# Mutating a minibinder against ribonuclease P protein component 2

The target was ribonuclease P protein component 2.

Target sequence: MSRRMRRRYLALKVVSEQPIKGRDIMDAVLKAVLQLFGEYGASQASLSLIKCNSQKNYAIVRCSHTAVDMIRASVASITEMNEKPAAIHVLRVSGTLRTLRKKALLQG

Starting minibinder: QMTREKYIKEALESFAEFIIDGIEDGDKTAEEAIMYALMILARFKKRARESSSDKEFYRELYKEIKKEYKKLKKKLKKKQ

Folding the sequences together gives this model.
């Protein structure tokens, strides 16, 4: 049996002193998910990195549609990355990359 | 220095955006929003208590987030 899993894309902006690698973003978000929601939350999120622009500290991640609030809460709880102060914004949530690309292009 | 103040501002905005936007869009109830806010606040508190460097920064960040939470909680309770 195969079902279409509904997915959501989240555009993230990282405020940090240094360029951020995709791995650093994923590690920070997954760590926050684990601390807030446990292994159940982490397994339910189906989080994956779609795109990262290290020079603009911008990334797009994908998750299950049911996990959007978990990911947004986790992102809002991040205060550091690599032991340095950091903050992350969810700029936009969308069911398609097309909508996110329009926003990102207009911003920069 | 300037980045410290910027980080606090960005964290406050991220917190408020998550809580307020979710309620205004109908994605979560006031009770769900308070639950998430308490979870987030606890994580900020833990960082402030456990930090070995930048303790002053993380304590200030926690104080500011807690203040924002109290404002949001009052708003959310009135709407219930």
């Amino acid at each position: 049996m195969s079902r279409r899993m509904r997915r959501r894309y989240l555009a993230l902006k990282v405020v940090s002193e240094q360029p951020i690698k995709g791995r650093d973003i994923m590690d920070a978000v997954l760590k926050a998910v684990l601390q807030l929601f446990g292994e159940y939350g982490a397994s339910q999120a189906s989080l994956s990195l779609i795109k990262c622009n290290s020079q603009k500290n911008y990334a797009i991640v994908r998750c299950s549609h049911t996990a959007v609030d978990m990911i947004r809460a986790s992102v809002a709880s991040i205060t550091e990355m690599n032991e340095k102060p950091a903050a992350i914004h969810v700029l936009r949530v969308s069911g398609t990359l097309r909508t996110l690309r329009k926003k990102a292009l207009l911003q920069g | 220095q300037m980045t410290r103040e910027k980080y606090i501002k960005e964290a406050l905005e991220s917190f408020a955006e998550f809580i307020i936007d979710g309620i205004e869009d109908g994605d979560k109830t006031a009770e769900e929003a308070i639950m998430y806010a308490l979870m987030i606040l606890a994580r900020f508190k833990k960082r402030a208590r456990e930090s070995s460097s930048d303790k002053e920064f993380y304590r200030e960040l926690y104080k500011e987030i807690k203040k924002e939470y109290k404002k949001l909680k009052k708003k959310l309770k009135k709407k219930q």

Every structure and binding outcome described here was computed, and none was measured in the lab.

## Mutant 1: R43Q, F57I

R43Q with F57I was predicted to be strongly unfavorable for binding compared with the starting design, the first template. Arg43, on the binder's second helix, had lain against the target's Ala32, Leu36 and Ser77 while hydrogen bonding to Gln35 and to the side chain and backbone of Ser77. The shorter glutamine touched Gln35 and Leu36 but formed none of those bonds, although the binder's Arg47 took over some of them. On the third helix, isoleucine gave up the contact between Phe57 and the target's Pro85. Either loss could have mattered, and the template stayed.

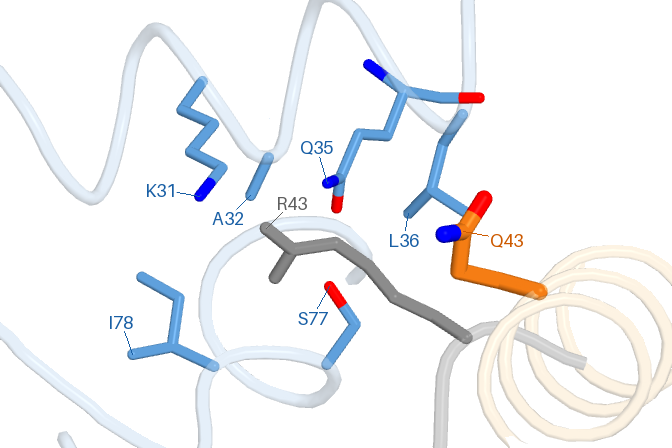
R43Q near the target's Gln35, Leu36 and Ser77, with the old side chain in gray, the new one in orange and target residues in blue. Each close-up shows one of several predicted models, with close polar atoms joined by dashes; the text goes by what most predictions agree on, which may be fewer bonds.

## Mutant 2: R43M, F44L, R47M, Y58M

Against the template, the predicted outcome for R43M, F44L, R47M and Y58M was a heavy loss. No reliable binding pose emerged, so only the old contacts offered clues. The binder's Phe44 had rested on the target's Ser77 and Thr79, Arg47 on Glu80, and Tyr58 on Thr79. Methionine lacks the hydrogen bond donors of Arg43, and removing those along with two aromatic rings probably weakened this whole patch.

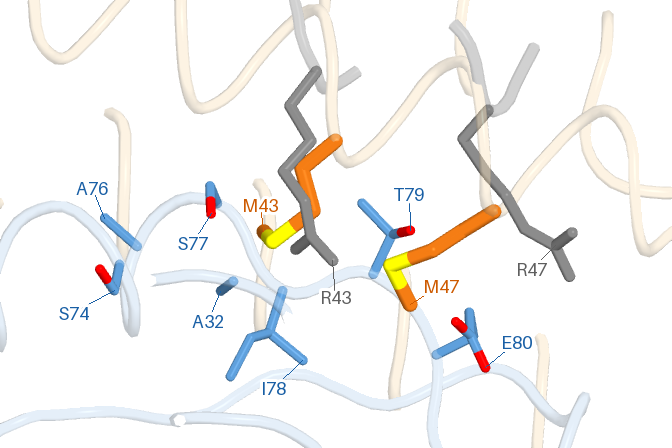
R43M and R47M laid onto the template's pose, near the target's Ala32, Ser77, Thr79 and Glu80.

## Mutant 3: E17R, R43F

E17R with R43F was likely a major setback, and the complex could not be modelled with confidence. Glu17, on the binder's first helix, had only grazed the target's Arg72 and His89, but reversing its charge may have repelled Arg72. A phenylalanine at binder position 43 offered a greasy ring with no way to hydrogen bond to the target's Gln35 or Ser77. The starting design remained the template.

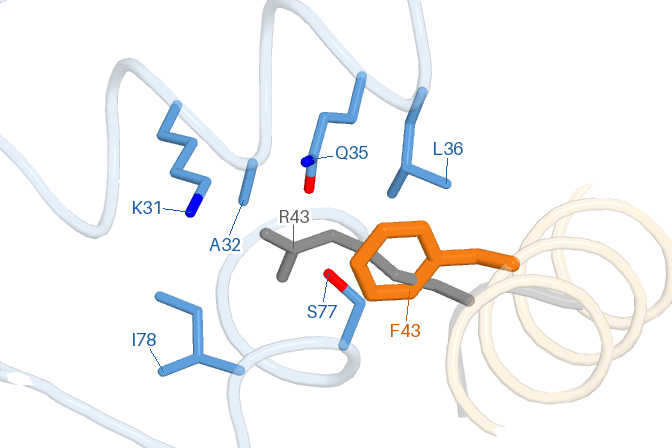
R43F beside the target's Ala32, Gln35, Leu36 and Ser77.

## Mutant 4: Y7W, M39L

The binder bearing Y7W and M39L was predicted to engage the target more tightly than the template did. Tyr7, on the first helix, had sat against the target's Val15, Ser16, Pro85 and Ala86, hydrogen bonding to the backbone of Glu17 and Pro85. Tryptophan gave up those bonds but spread its larger ring over Val15, Glu17, Pro85 and Ala86, a mostly nonpolar surface that plausibly suited it.

On the second helix, Leu39 kept methionine's contact with the target's Phe37 but lost Leu36. The binder's Glu10 also picked up the target's Ala87. Neither mutation was tested alone, so the credit belonged to the pair, and both entered the new template.

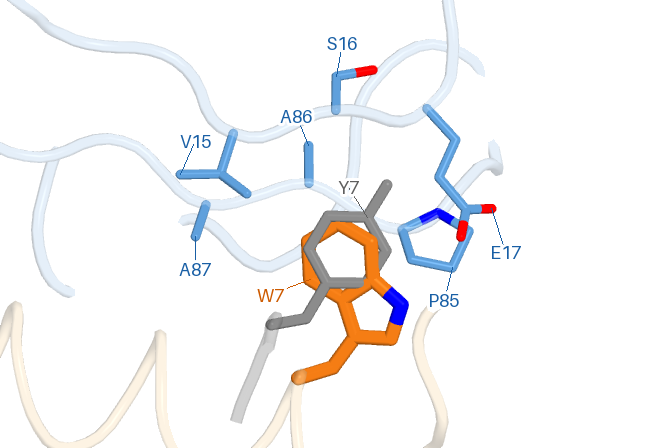
Y7W among the target's Val15, Ser16, Glu17, Pro85 and Ala86.

## Mutant 5: Q1M, M2K, W7R, R43L

Q1M, M2K, W7R and R43L together were computed to be highly unfavorable for binding. Binder position 1 lost only a glancing touch, but Met2 had contacted the target's Val15 and Glu17, and lysine held neither. Arg7 stayed on the target's Pro85 and hydrogen bonded to the Thr79 backbone, abandoning the rest of the tryptophan's patch.

Leu43 touched the target's Gln35 and Leu36 without hydrogen bonding. The binder's Arg47 again stepped in, this time losing its salt bridge to the target's Glu80. With separate parts of the interface disturbed, no single mutation could be blamed.

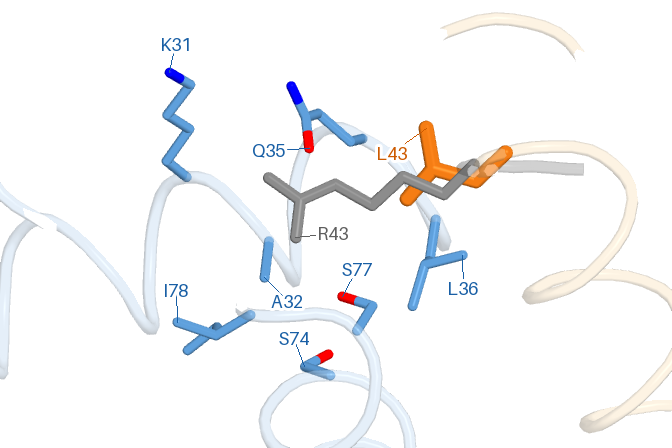
R43L next to the target's Ala32, Gln35, Leu36 and Ser77.

## Mutant 6: E13K, L39N, I40E, R47K

Relative to the template, E13K, L39N, I40E and R47K amounted to a steep predicted loss, with no dependable pose. The binder's Glu13 had merely brushed the target's His89, and lysine preserved the charge that Arg47 had used to pair with the target's Glu80. The likelier culprits were L39N and I40E, which put polar groups where nonpolar side chains had met the target's Phe37 and Ser77. Burying such groups means stripping away their water, which is costly without a good partner.

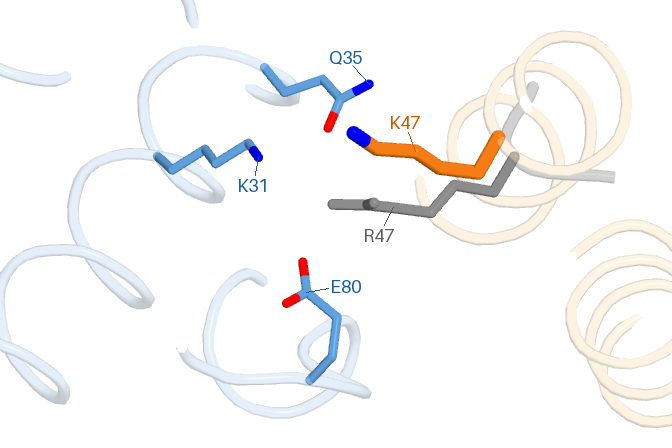
R47K placed on the template's pose, near the target's Lys31, Gln35 and Glu80.

## Mutant 7: Q1M, F18Y, F57V, I65L

Q1M, F18Y, F57V and I65L were likely a serious setback. On the first helix, Tyr18 kept the phenylalanine's contacts with the target's Asp69, Arg72 and Ala73 and even added a hydrogen bond to Asp69. Little changed at binder positions 1 and 65.

Valine, however, lost the contact that Phe57 made with the target's Thr79 in this template. The binder's Trp7 gained Thr79 while leaving the target's Val15 and Glu17, so the smaller residue at 57 may have let the packing rearrange. The extra hydrogen bond did not rescue the mutant.

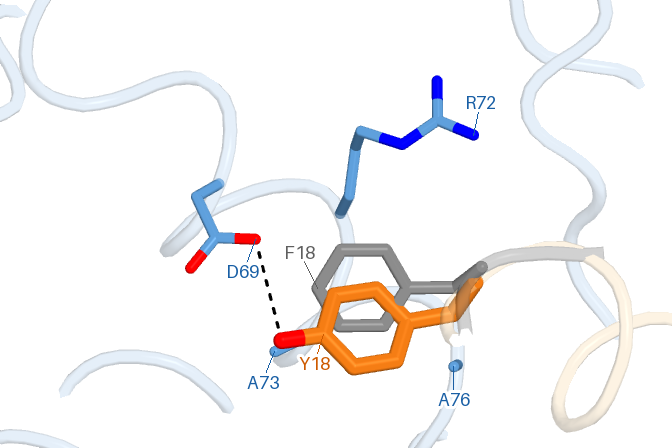
F18Y against the target's Asp69, Arg72 and Ala73.

## Mutant 8: E17K, F18D, K28F, R43K

With E17K, F18D, K28F and R43K, the binder was expected to engage the target far less tightly than the template did, and its pose shifted. Lys17 lost the glutamate's hydrogen bond to the target's His89. Asp18 left the phenylalanine's site on the target helix for Arg92, and Phe28 could not replace the salt bridge from the binder's Lys28 to the target's Asp69.

Lys43 retained a positive charge but touched only the target's Leu36. That suggested a role for arginine's broad guanidinium group beyond its charge, though the shifted pose clouded the comparison.

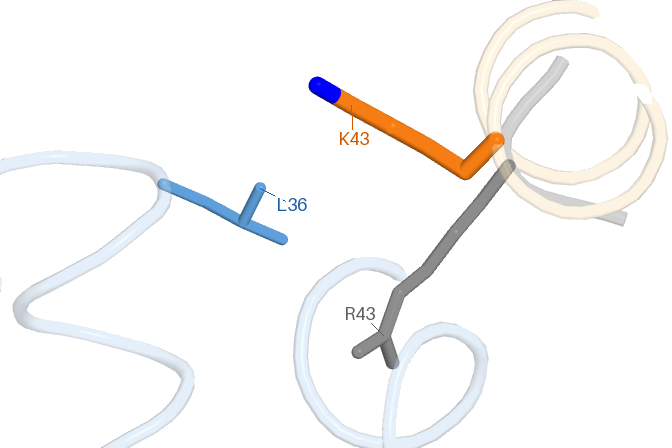
R43K near the target's Leu36, with the old binder laid onto the new pose.

## Mutant 9: Q1M, S14A, F18L, L39W

The combination of Q1M, S14A, F18L and L39W was predicted to be very unfavorable for binding, and no trustworthy complex was found. The binder's Gln1 had contributed little contact, but S14A removed the hydroxyl that bonded to the target's Ile88 backbone. F18L took away the ring lying along the target's Arg72, while L39W may have crowded its Phe37. The template remained Mutant 4.

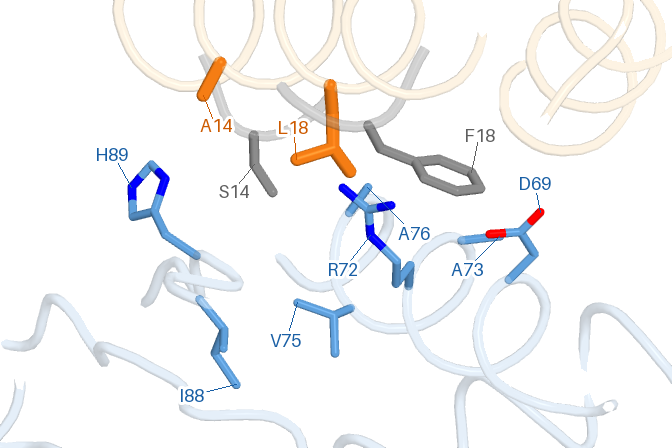
F18L and S14A overlaid on the template's pose, near the target's Asp69, Arg72, Ala73, Ile88 and His89.

## Mutant 10: I8G, S14D, D21E, R47M

With the template as the point of comparison, the predicted outcome for I8G, S14D, D21E and R47M was a gain. On the first helix, Asp14 traded serine's hydrogen bond to the target's Ile88 backbone for one to His89, a natural partner for a carboxylate. On the second, Met47 only skimmed the target's Thr79 and Glu80. It gave up arginine's salt bridge with Glu80 but also removed a positive charge near the target's Lys31, which may have compensated.

Binder positions 8 and 21 had no lasting target contact before or after. Elsewhere, the binder's Arg4 gained the target's Pro85 and Leu12 gained Ala76, while Met2 let go of Val15 and Glu17. The source of the benefit could not be isolated, and all four mutations were carried into the new template.

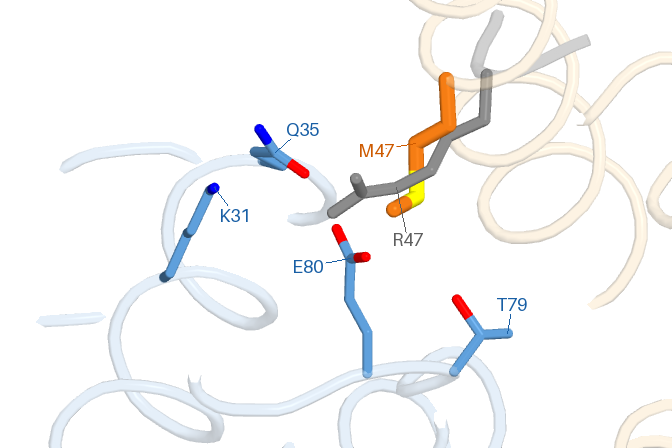
R47M beside the target's Lys31, Thr79 and Glu80.

## Mutant 11: F18Y, I20L, R43A, M47K

F18Y, I20L, R43A and M47K were likely a large step backward. The binder's Tyr18 matched phenylalanine's contacts with the target's Asp69 and Arg72, and position 20 stayed off the interface. Ala43, though, reached only the target's Leu36, losing Ala32 and the hydrogen bonds to Gln35 and Ser77. The binder's Ile40 also came off Ser77. Lys47 bonded to the Ser77 backbone, apparently too little to make up for the missing arginine.

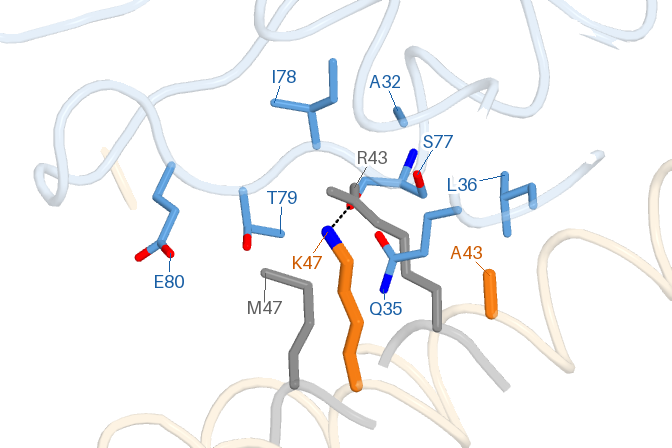
R43A and M47K near the target's Gln35, Leu36, Ser77 and Glu80.

## Mutant 12: A11G, K28R, F44D, Y58D

The binder carrying A11G, K28R, F44D and Y58D was predicted to hold the target much less tightly than the template did, and it found no convincing pose. Phe44 had covered the target's Ser77, and Tyr58 had both touched and hydrogen bonded to Thr79. Replacing these rings with small, charged aspartates probably undid that packing. Glycine at the lightly contacting position 11 may also have loosened the binder's first helix, whereas K28R at least preserved the charge facing the target's Asp69.

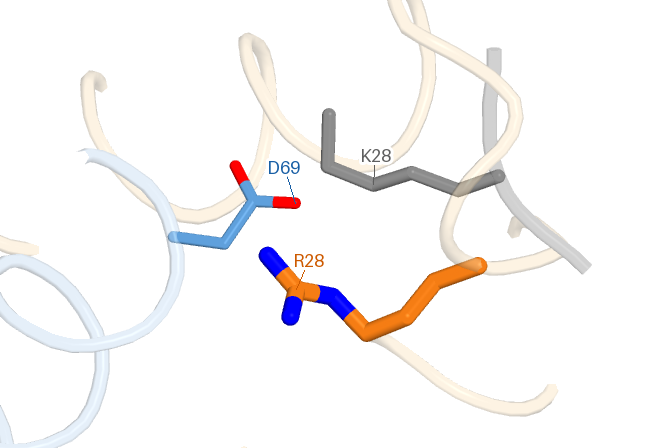
K28R laid onto the template's pose, beside the target's Asp69.

## Mutant 13: L12A, E32R

L12A with E32R was computed to be sharply unfavorable for binding, and the pose was uncertain. The binder's Glu32 had sat close to the target's like-charged Asp69, so arginine might have relieved a repulsion, but it also brought a positive charge toward a region already holding the binder's Lys28 and the target's Arg72. L12A shortened a side chain that had reached the target's Ala76. The pair did not separate these possibilities.

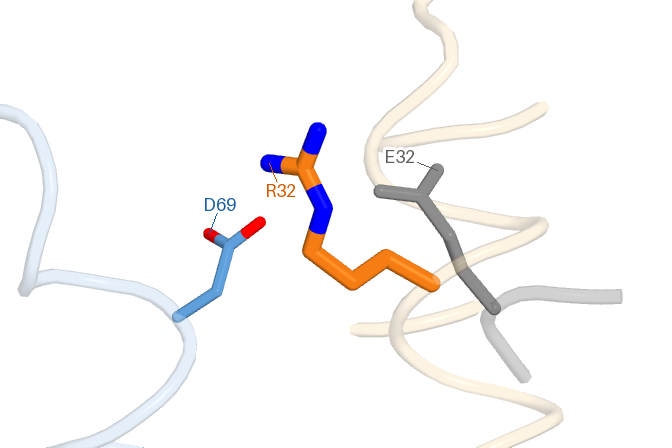
E32R placed on the template's pose, near the target's Asp69.

## Mutant 14: F18Y, I20L, R43A, R49K

Compared with the template, F18Y, I20L, R43A and R49K gave a severe predicted loss, without a reliable pose. The binder's Ile20 and Arg49 had made no sustained target contact, and a tyrosine at 18 had earlier preserved the packing on the target's Asp69 and Arg72. That left R43A, which stripped away the hydrogen bonds to the target's Gln35 and Ser77, as the leading suspect.

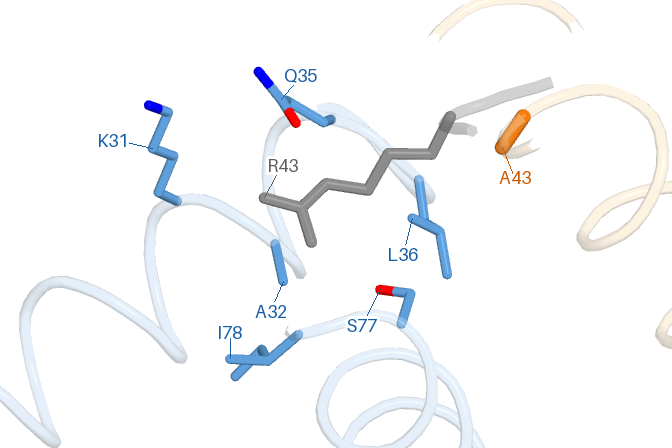
R43A overlaid on the template's pose, near the target's Gln35, Leu36 and Ser77.

## Mutant 15: K6R, I20L, A33L, R43A

K6R, I20L, A33L and R43A were likely another major setback, again yielding no credible complex. Of these binder positions, only 43 had held steady contact with the target. The damage recurred without F18Y, strengthening the case against R43A, although I20L accompanied it every time and the bulkier Leu33 could have disturbed the binder's own fold.

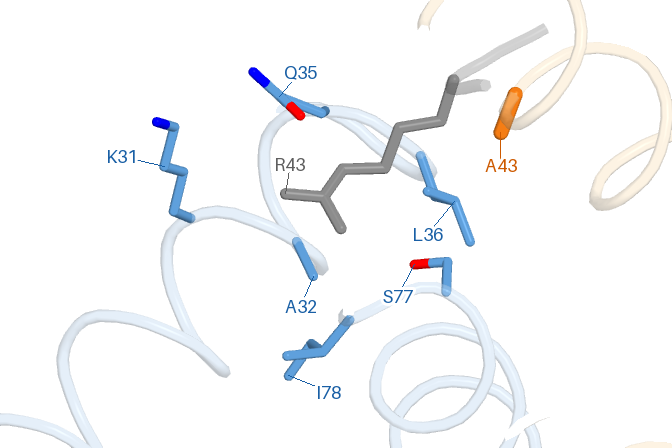
R43A set on the template's pose, by the target's Ala32, Gln35 and Ser77.

## Mutant 16: L12A, L76Y

The binder bearing L12A and L76Y was expected to engage the target far more weakly than the template did, and its placement was unresolved. The binder's Leu76, on the third helix, had no steady target contact, so the interface did not explain any effect of L76Y. L12A was shared with Mutant 13, suggesting that leucine mattered, either by reaching the target's Ala76 or by supporting the binder's fold. The template stayed.

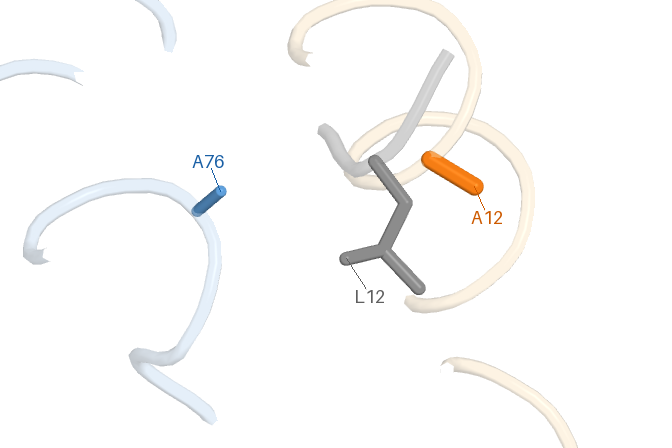
L12A next to the target's Ala76.

## What the predictions favor

The best design was Mutant 10, which carried Y7W, I8G, S14D, D21E, M39L and R47M. It was predicted to bind better than the starting design, with a confidently modelled interface.

Final sequence: QMTREKWGKEALEDFAEFIIEGIEDGDKTAEEAIMYALLILARFKKMARESSSDKEFYRELYKEIKKEYKKLKKKLKKKQ

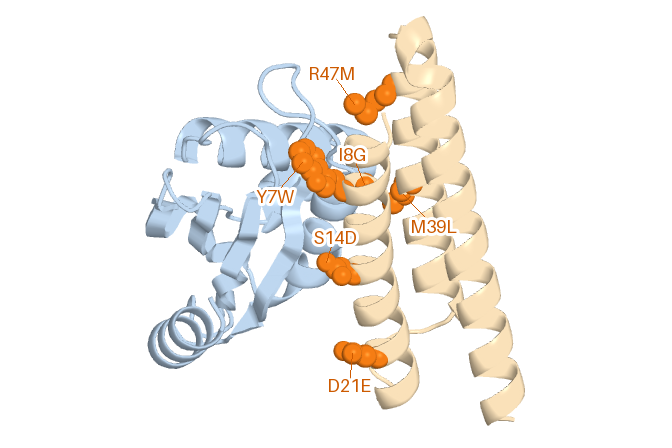
The whole final complex, with the target in pale blue, the binder in pale orange and the side chains that differ from the start as orange spheres.

Above all, the predictions favored arginine at binder position 43, long enough to lie across the target's Ala32 and Leu36 and able to hydrogen bond to Gln35 and Ser77. Every mutant that replaced it fared far worse, though each carried other mutations too.

Around it, the models favored nonpolar and aromatic packing. On the binder's second helix, Tyr36 and Leu39 met the target's Phe37, and Ile40 and Phe44 covered Ser77. On the third, Phe57 and Tyr58 rested on the target's Thr79. On the first, Trp7 covered the target's Val15, Pro85 and Ala86, while Leu12, Phe15 and Phe18 lined the target helix from Asp69 to Ala76. The polar contacts to keep were a hydrogen bonding side chain at binder position 14, here aspartate facing the target's His89, and the salt bridge from the binder's Lys28 to the target's Asp69.

The predictions argued against replacing Arg43 even with lysine, shrinking Leu12, Phe18 or Phe57, and putting charges on packing positions such as 7, 40, 44 and 58. Because mutations always came in groups, these preferences remained inferences, best supported where the same pattern recurred.